# Stepwise redesign of a minibinder against a VOC domain-containing protein

The target is a VOC domain-containing protein from Pseudomonadota, and the binder is a 93-residue minibinder.

Target sequence: MADAFFKRTTFLVANAEESAKFYMHVFGMTKWYDNKVPVHPQFPPAAPPWAPCHLILLQAEDPLIGMLGLMQYIDLPYDAGIKKGRTKVQLGDPLLVWETKNIKGVYDRALEIGGATIVAPPTDWDVPSHDGKGKILLRTMSMFDPNGIYLEINEKR

Starting binder sequence: SEEDERIIQEAVDFVQEVNADFEATGDLEDARERLKTYFREKGLTANQVNSVMFRLALAKHPDMLDIIFDLFASGEVTAGDDGMSFEDLFPPF

The predicted pose of the binder on its target:
Amino acid sequence: MADAFFKRTTFLVANAEESAKFYMHVFGMTKWYDNKVPVHPQFPPAAPPWAPCHLILLQAEDPLIGMLGLMQYIDLPYDAGIKKGRTKVQLGDPLLVWETKNIKGVYDRALEIGGATIVAPPTDWDVPSHDGKGKILLRTMSMFDPNGIYLEINEKR
Amino acid sequence: SEEDERIIQEAVDFVQEVNADFEATGDLEDARERLKTYFREKGLTANQVNSVMFRLALAKHPDMLDIIFDLFASGEVTAGDDGMSFEDLFPPF
Repeated sequence: MADAFFKRTTFLVANAEESAKFYMHVFGMTKWYDNKVPVHPQFPPAAPPWAPCHLILLQAEDPLIGMLGLMQYIDLPYDAGIKKGRTKVQLGDPLLVWETKNIKGVYDRALEIGGATIVAPPTDWDVPSHDGKGKILLRTMSMFDPNGIYLEINEKR
Repeated sequence: SEEDERIIQEAVDFVQEVNADFEATGDLEDARERLKTYFREKGLTANQVNSVMFRLALAKHPDMLDIIFDLFASGEVTAGDDGMSFEDLFPPF
């Protein structure tokens, strides 16, 4: 029996509030935690000890599935490490995969709020079913979020 | 609130006074005892303590933050009751 579980992924972002608005608008996530706190020197270690941060934790409808952390170091340069205009993933990148019943809505809201780099608009394609008897009909889009994090969104047709 | 602001800023001002004396003398034990006495007397809530610590982080006072965190985490000082514990301020990220 496993004695650990995966609770959430936290990303260091240029602006916690702006990233939160993106995920809330595009995917309908909601804030579970939103506070300005000093970061303990060991968790995670930062260049200056006790760095001031803005931490926002987002949840979906089920609070145990898909929680995202958005951590902004307030005193660090905003544009350091931001990778804009990306068209390809690289080794070490997280690939966040989303499922939706309304990919058109996701796509339209991503365009409305801006800040993402669209790699592929919703595109139809099929994959063999796991039982070999047919195909899984998919509509898929992909984009990089405002901080260069890869997002792939699928809808089953 | 206005009352929270006064309590928080007064605490920040006191800690900064302790920090200035610490920078001049290097006396860590004196700084720790002064901070312990102050926070025991004032009874700040967990949220107020967080606000003080955040402002001290902005002002770049890591030695004072080390002391304050240890005092509350060890239980030598207890935060006042506002329905939140000191541990609630530091969620895993």

Nothing here was measured in a binding experiment: the structures, contacts and effects described are all output from a structure prediction model.

## 1. A57Y + L58I

The starting design is the first reference. Its A57 and L58 are neighbours on helix 3, and both rest against the target's P52. The edit puts a large aromatic side chain at 57 and reshapes the aliphatic one at 58.

The edited design is predicted to bind worse, so the reference stays as it is. The model no longer places either new side chain with confidence. Tyrosine is far bulkier than alanine, and crowding near P52 is a plausible cause, though the two edits are not separated.

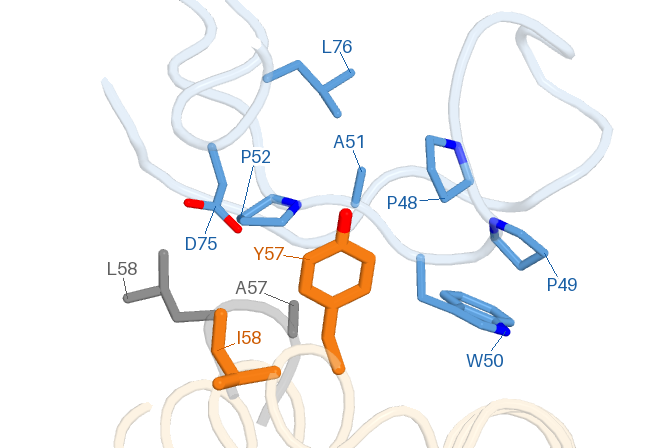
Close-up of A57Y + L58I near target residues W50 and P52, with old side chains gray, new ones orange and the target's residues blue. Each close-up shows one of several predicted models, with close polar atoms joined by dashes; some don't hold up in repeat predictions, and the text doesn't count them.

## 2. A57S + F69Y

This edit adds a hydroxyl group at each of two positions. A57, on helix 3, touches the target's P52; F69, on helix 4, lies against the target's H40 and W50.

The predicted binding is about the same, and the reference is kept. S57 still meets P52, and Y69 still covers H40 and W50. Elsewhere, the binder's F93 loses its contact with the target's F43. Serine is nearly as small as alanine and tyrosine stays aromatic, which probably explains why so little changes.

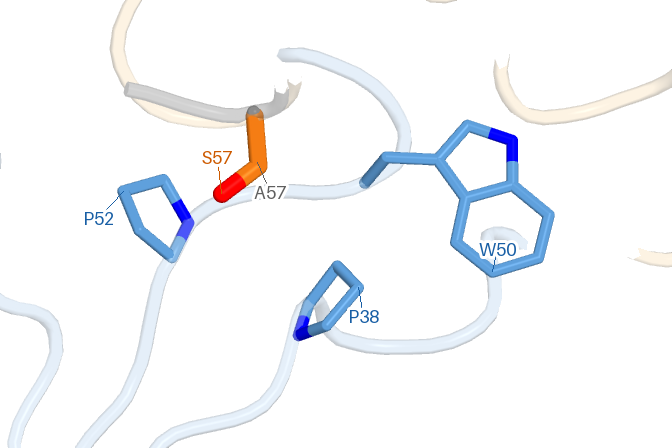
Close-up of A57S, with target residues P38, W50 and P52.

## 3. L65K + F69L

Both positions are on helix 4 and face the target's W50. L65 packs against it, while F69 covers it together with H40. The edit places a positive charge at 65 and replaces the aromatic ring at 69 with an aliphatic chain.

The result is a far poorer predicted binder, and the reference does not change. Neither K65 nor L69 has a reliable modelled position. A likely reason is that a charged lysine is a poor substitute for leucine against a tryptophan, but the loss of the ring at 69 may matter too.

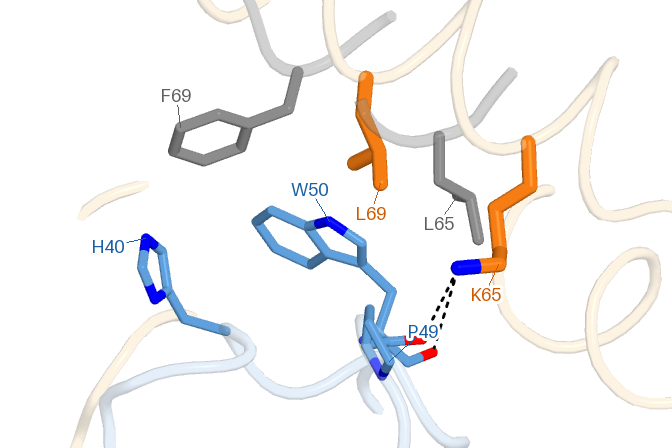
Close-up of F69L + L65K, with target residues H40, P49 and W50.

## 4. F69W + L89I + F93V

F69 covers the target's H40 and W50 from helix 4. The other two residues are in the C-terminal loop: L89 makes only slight contact with Y33 and V37, and F93 packs on F43, P44 and M71.

This design is predicted to bind better and becomes the reference, carrying all three edits forward. W69 keeps both of the old contacts. The backbone of I89 now hydrogen-bonds with Y33, and that of V93 with R8 and T10. V93 also packs on P44, L55 and M71, giving up F43, while the binder's F90 adds V37. The new backbone hydrogen bonds may contribute, but no single edit can be credited.

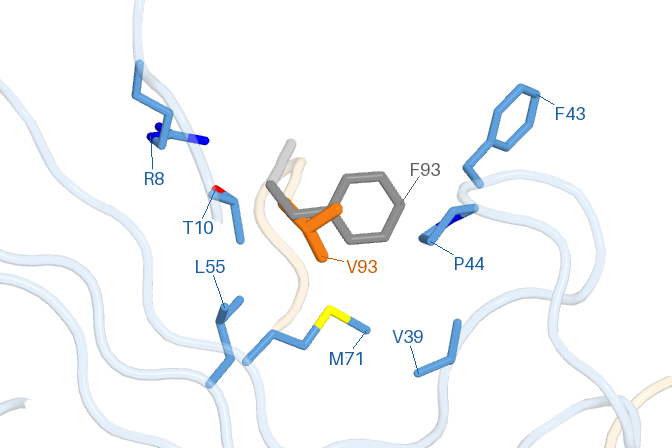
Close-up of F93V, with target residues R8, T10, P44, L55 and M71.

## 5. L58V + D66N

L58, on helix 3, packs on the target's P52. D66, on helix 4, hydrogen-bonds with W50. The edit shortens the first side chain and removes the negative charge from the second.

The computed binding is about level with the reference, which is retained. V58 still packs on P52, and N66 still hydrogen-bonds with W50. Valine remains nonpolar and asparagine can still form hydrogen bonds, so the chemistry at both sites is probably preserved.

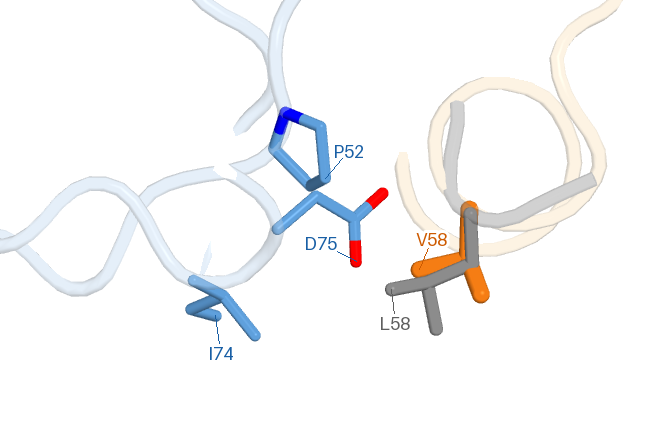
Close-up of L58V, with target residues P52, I74 and D75.

## 6. P62A + D66I

P62, at the start of helix 4, lightly touches the target's P49 and W50. D66, further along the helix, hydrogen-bonds with W50. Here both become plain aliphatic residues.

Predicted binding falls sharply, and neither edit is kept. A62 retains only a faint contact with W50. I66 packs on W50 but no longer hydrogen-bonds with it, and the backbone of V93 loses its hydrogen bond with R8. Isoleucine has no polar group in its side chain to replace that of D66, which may account for part of the drop.

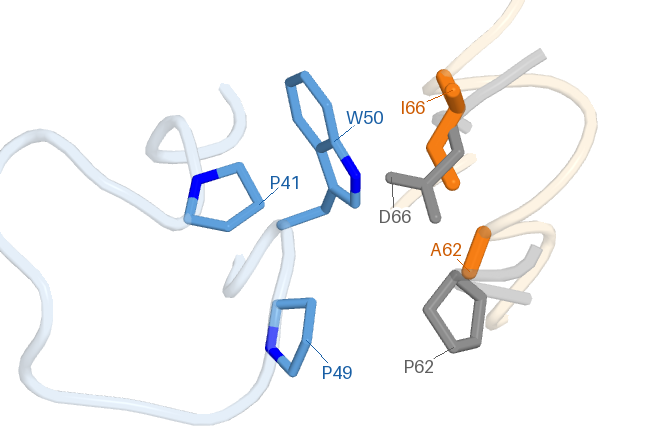
Close-up of D66I + P62A, with target residues P41, P49 and W50.

## 7. L58K + L65R + F90L

Three nonpolar contacts are edited. L58 packs on the target's P52, L65 on W50, and the loop residue F90 on V37 and P38. Two become positively charged, and the third loses its aromatic ring.

The design is a much poorer predicted binder than the reference, which stands. None of the three new side chains is placed with confidence. Putting charges where leucines met proline and tryptophan is the likeliest problem, though the share due to F90L is unknown.

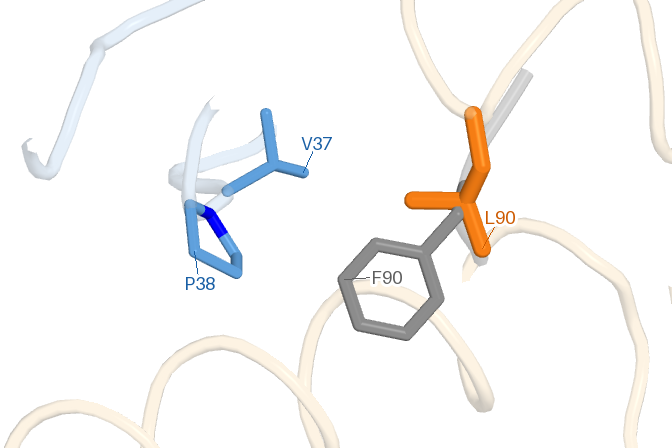
Close-up of F90L, with target residues V37 and P38.

## 8. L58F + L65A + D88E

L58 and L65 again pack on the target's P52 and W50, while D88, in the loop, grazes Y33. The edit enlarges the side chain at 58, trims the one at 65 and lengthens the acid at 88.

It is predicted to bind worse, and the reference is unchanged. F58 keeps P52 and adds D75, A65 still meets W50, and E88 has no lasting contact with the target. These contacts do not clearly explain the decline.

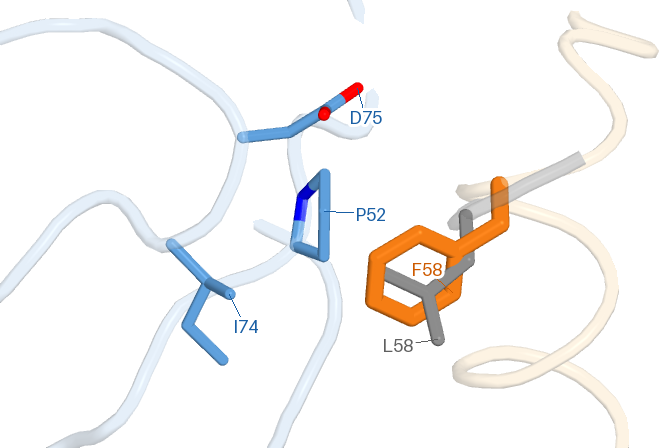
Close-up of L58F, with target residues P52, I74 and D75.

## 9. M53W + L58H

Both residues are on helix 3 and both meet prolines of the target: M53 packs on P38, and L58 on P52. The edit brings in a large aromatic side chain and a more polar ring.

The model expects far worse binding, so the reference remains. Neither W53 nor H58 settles into a dependable position. Histidine's polarity may suit the proline contact less well than leucine does, but the effect of M53W cannot be separated from it.

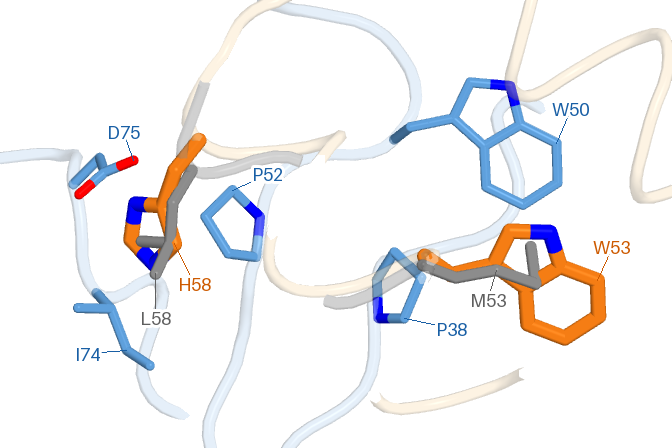
Close-up of L58H + M53W, with target residues P38, W50 and P52.

## 10. N50I + L65F + F90A

The side chain of N50, on helix 3, hydrogen-bonds with the backbone of the target's K36. L65 packs on W50, and F90 on V37 and P38. The edit makes position 50 nonpolar, position 65 aromatic and position 90 very small.

The edited design is a far poorer predicted binder, and it is not carried forward. All three new side chains lack a trustworthy modelled position. Isoleucine cannot form the side-chain hydrogen bond that N50 made, and alanine offers little surface in place of phenylalanine; either could contribute.

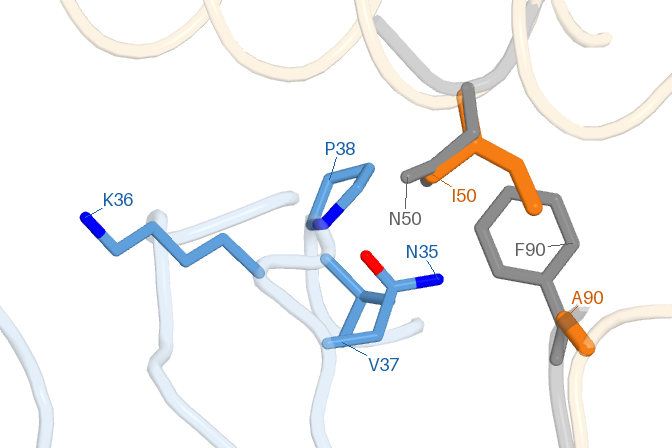
Close-up of N50I + F90A, with target residues N35, K36, V37 and P38.

## 11. N47Q + P91L

N47, on helix 3, has no lasting contact with the target. P91, in the C-terminal loop, packs on Y33. The edit lengthens the amide side chain at 47 and exchanges proline for leucine at 91.

Predicted binding improves, and both edits pass into the new reference. Q47 hydrogen-bonds with the target's N35, as N50 now does too, and L91 packs on W32 as well as Y33. F90 gives up V37 but keeps P38. Glutamine's longer side chain probably helps it reach N35, though the gain cannot be divided between the edits.

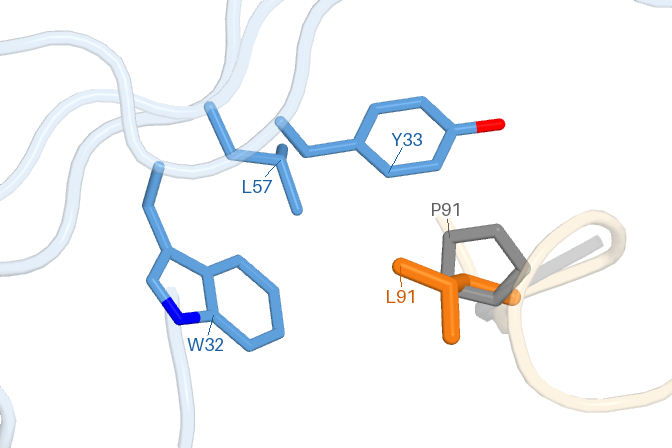
Close-up of P91L, with target residues W32, Y33 and L57.

## 12. D66R + F90Y + L91I

D66 hydrogen-bonds with the target's W50, F90 packs on P38, and L91 packs on W32 and Y33. The edit reverses the charge at 66, adds a hydroxyl group at 90 and changes the branching at 91.

Set against the reference, this is a poorer predicted binder, and the reference holds. R66 packs on W50 without the hydrogen bond. Y90 touches V37 as well as P38, while I91 keeps Y33 but not W32. The lost hydrogen bond at 66 is one likely factor among three changes.

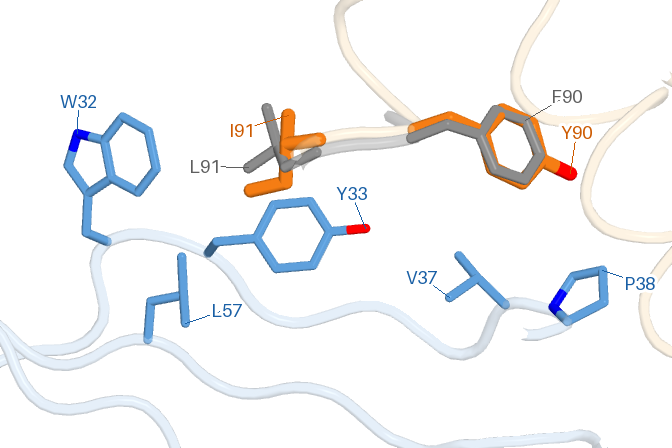
Close-up of L91I + F90Y, with target residues W32, Y33, V37 and P38.

## 13. L58Y + K60N + V93W

L58 packs on the target's P52. K60, in the loop after helix 3, forms a salt bridge with D75. V93 packs on P44 and M71, and its backbone hydrogen-bonds with T10.

The predicted loss is large, and all three edits are dropped. Y58 touches P52 and D75, but N60 has no lasting contact. W93 moves to R8, Y33 and L57, with a backbone hydrogen bond to K7. Nearby, N50 loses N35, L91 loses Y33, and M53 trades P38 for W50, while F54 gains P38. Neutral asparagine cannot replace lysine's salt bridge, and the bulk of W93 may also disturb the loop.

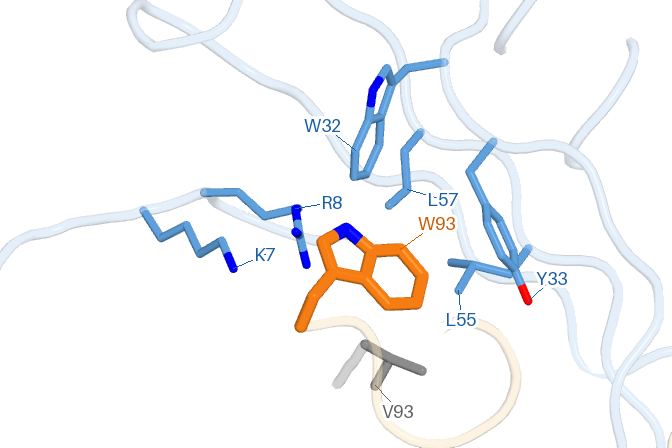
Close-up of V93W, with the old binder laid onto the new pose and target residues K7, R8, Y33 and L57.

## 14. S51D + L65V + M84Q

S51, on helix 3, and M84, in the loop after helix 4, have no lasting contact with the target. L65 packs on W50. The edit adds a negative charge at 51, a shorter aliphatic chain at 65 and a polar side chain at 84.

The design is predicted to bind better and becomes the reference with all three edits. V65 packs on P38 as well as W50, and D66 now packs on W50 too, though N50 loses its hydrogen bond with N35. D51 and Q84 still touch nothing steadily. The broader nonpolar contact of V65 may help, but the edits were not tested apart.

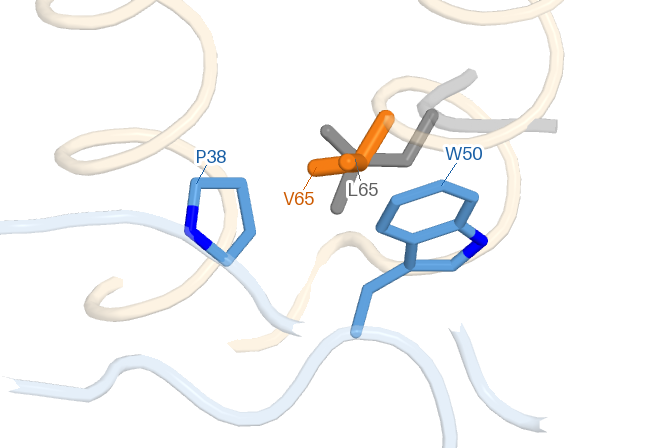
Close-up of L65V, with target residues P38 and W50.

## 15. P62Y + D88P + F90W

P62 packs on the target's P49, D88 grazes Y33, and F90 packs on P38. The edit places larger aromatic side chains at 62 and 90 and a proline at 88.

It is predicted to bind worse, leaving the reference in place. Y62 exchanges P49 for P48 and W50, and P88 still only grazes Y33. W90 adds V37 and a side-chain hydrogen bond to the backbone of P38. The contacts look fuller on balance, so they do not explain the result.

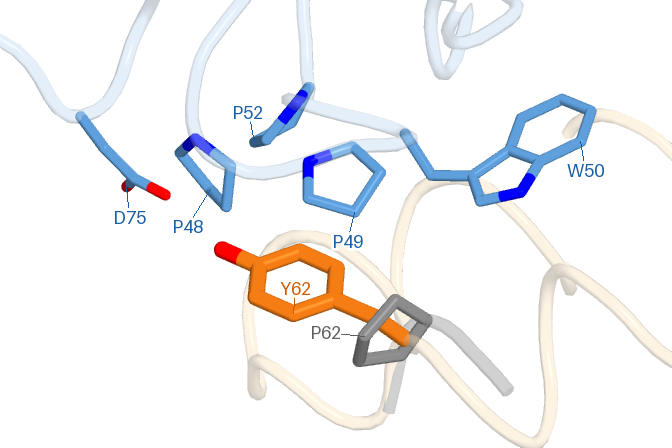
Close-up of P62Y, with target residues P48, P49 and W50.

## 16. Q47R + N50M + P92E

Q47 hydrogen-bonds with the target's N35, and the side chain of N50 with the backbone of K36. P92, in the loop, makes a backbone hydrogen bond to R8. The edit introduces a positive charge, a nonpolar chain and a negative charge, in that order.

The outcome is a poorer predicted binder, and the reference stays. R47 keeps N35, and E92 keeps R8 while adding a salt bridge with K7. M50 packs on N35 and V37 but loses the hydrogen bond to K36, a plausible reason for the decline.

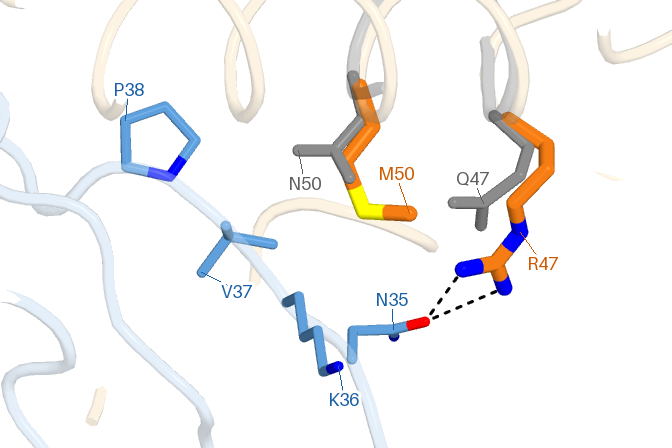
Close-up of N50M + Q47R, with target residues N35, K36 and V37.

## The best design

The overall best is the reference from step 14. It differs from the start by N47Q, S51D, L65V, F69W, M84Q, L89I, P91L and F93V, and is predicted to bind far better.

Final binder sequence: SEEDERIIQEAVDFVQEVNADFEATGDLEDARERLKTYFREKGLTAQQVNDVMFRLALAKHPDMVDIIWDLFASGEVTAGDDGQSFEDIFLPV

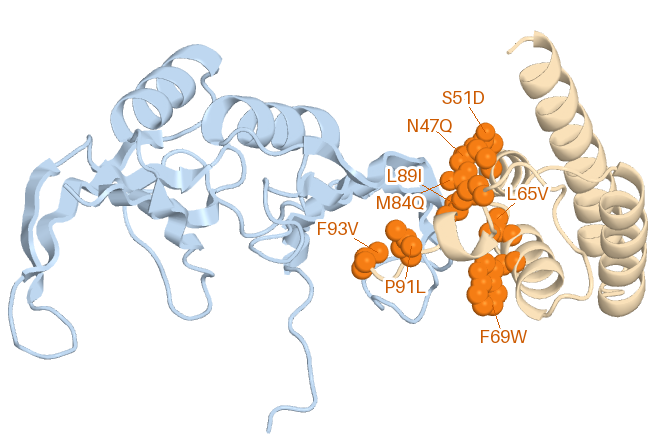
The whole final complex, with the target pale blue, the binder pale orange and the side chains that differ from the start shown as orange spheres.

## What this target wants from a binder

The predictions favor a mostly nonpolar surface with a few well-placed polar contacts. On helix 3, a small residue at 57 suits the target's P52; serine is tolerated, while tyrosine appears in a weaker design. Position 58 favors a modest aliphatic side chain, leucine or valine. Charged, polar and aromatic replacements there all occur in poorer predicted binders, always alongside other edits.

On helix 4, the target's W50 is the main partner. Position 65 favors valine or leucine, and the designs with lysine or arginine there fare very badly. Position 69 favors an aromatic residue. Position 66 favors a side chain that hydrogen-bonds with W50: aspartate and asparagine do, whereas isoleucine and arginine lose that bond in weaker designs.

Asparagine at 50 is worth keeping for its hydrogen bond to K36, since both nonpolar replacements accompany losses. Glutamine at 47 adds a contact with N35, and lysine at 60 pairs with D75.

In the C-terminal loop, the best design uses phenylalanine at 90 against P38, leucine at 91 against W32 and Y33, and valine at 93 against P44, L55 and M71. Backbone hydrogen bonds from 89, 92 and 93 support this stretch. Tryptophan at 93 comes with a shifted loop and a large predicted loss.

The main things to avoid are charge facing W50 or P52, and the loss of polar partners at 50 and 66. Added contacts alone are not a reliable guide, because several designs that gain them are still predicted to bind worse. Most edits were tested together, so these preferences are tentative.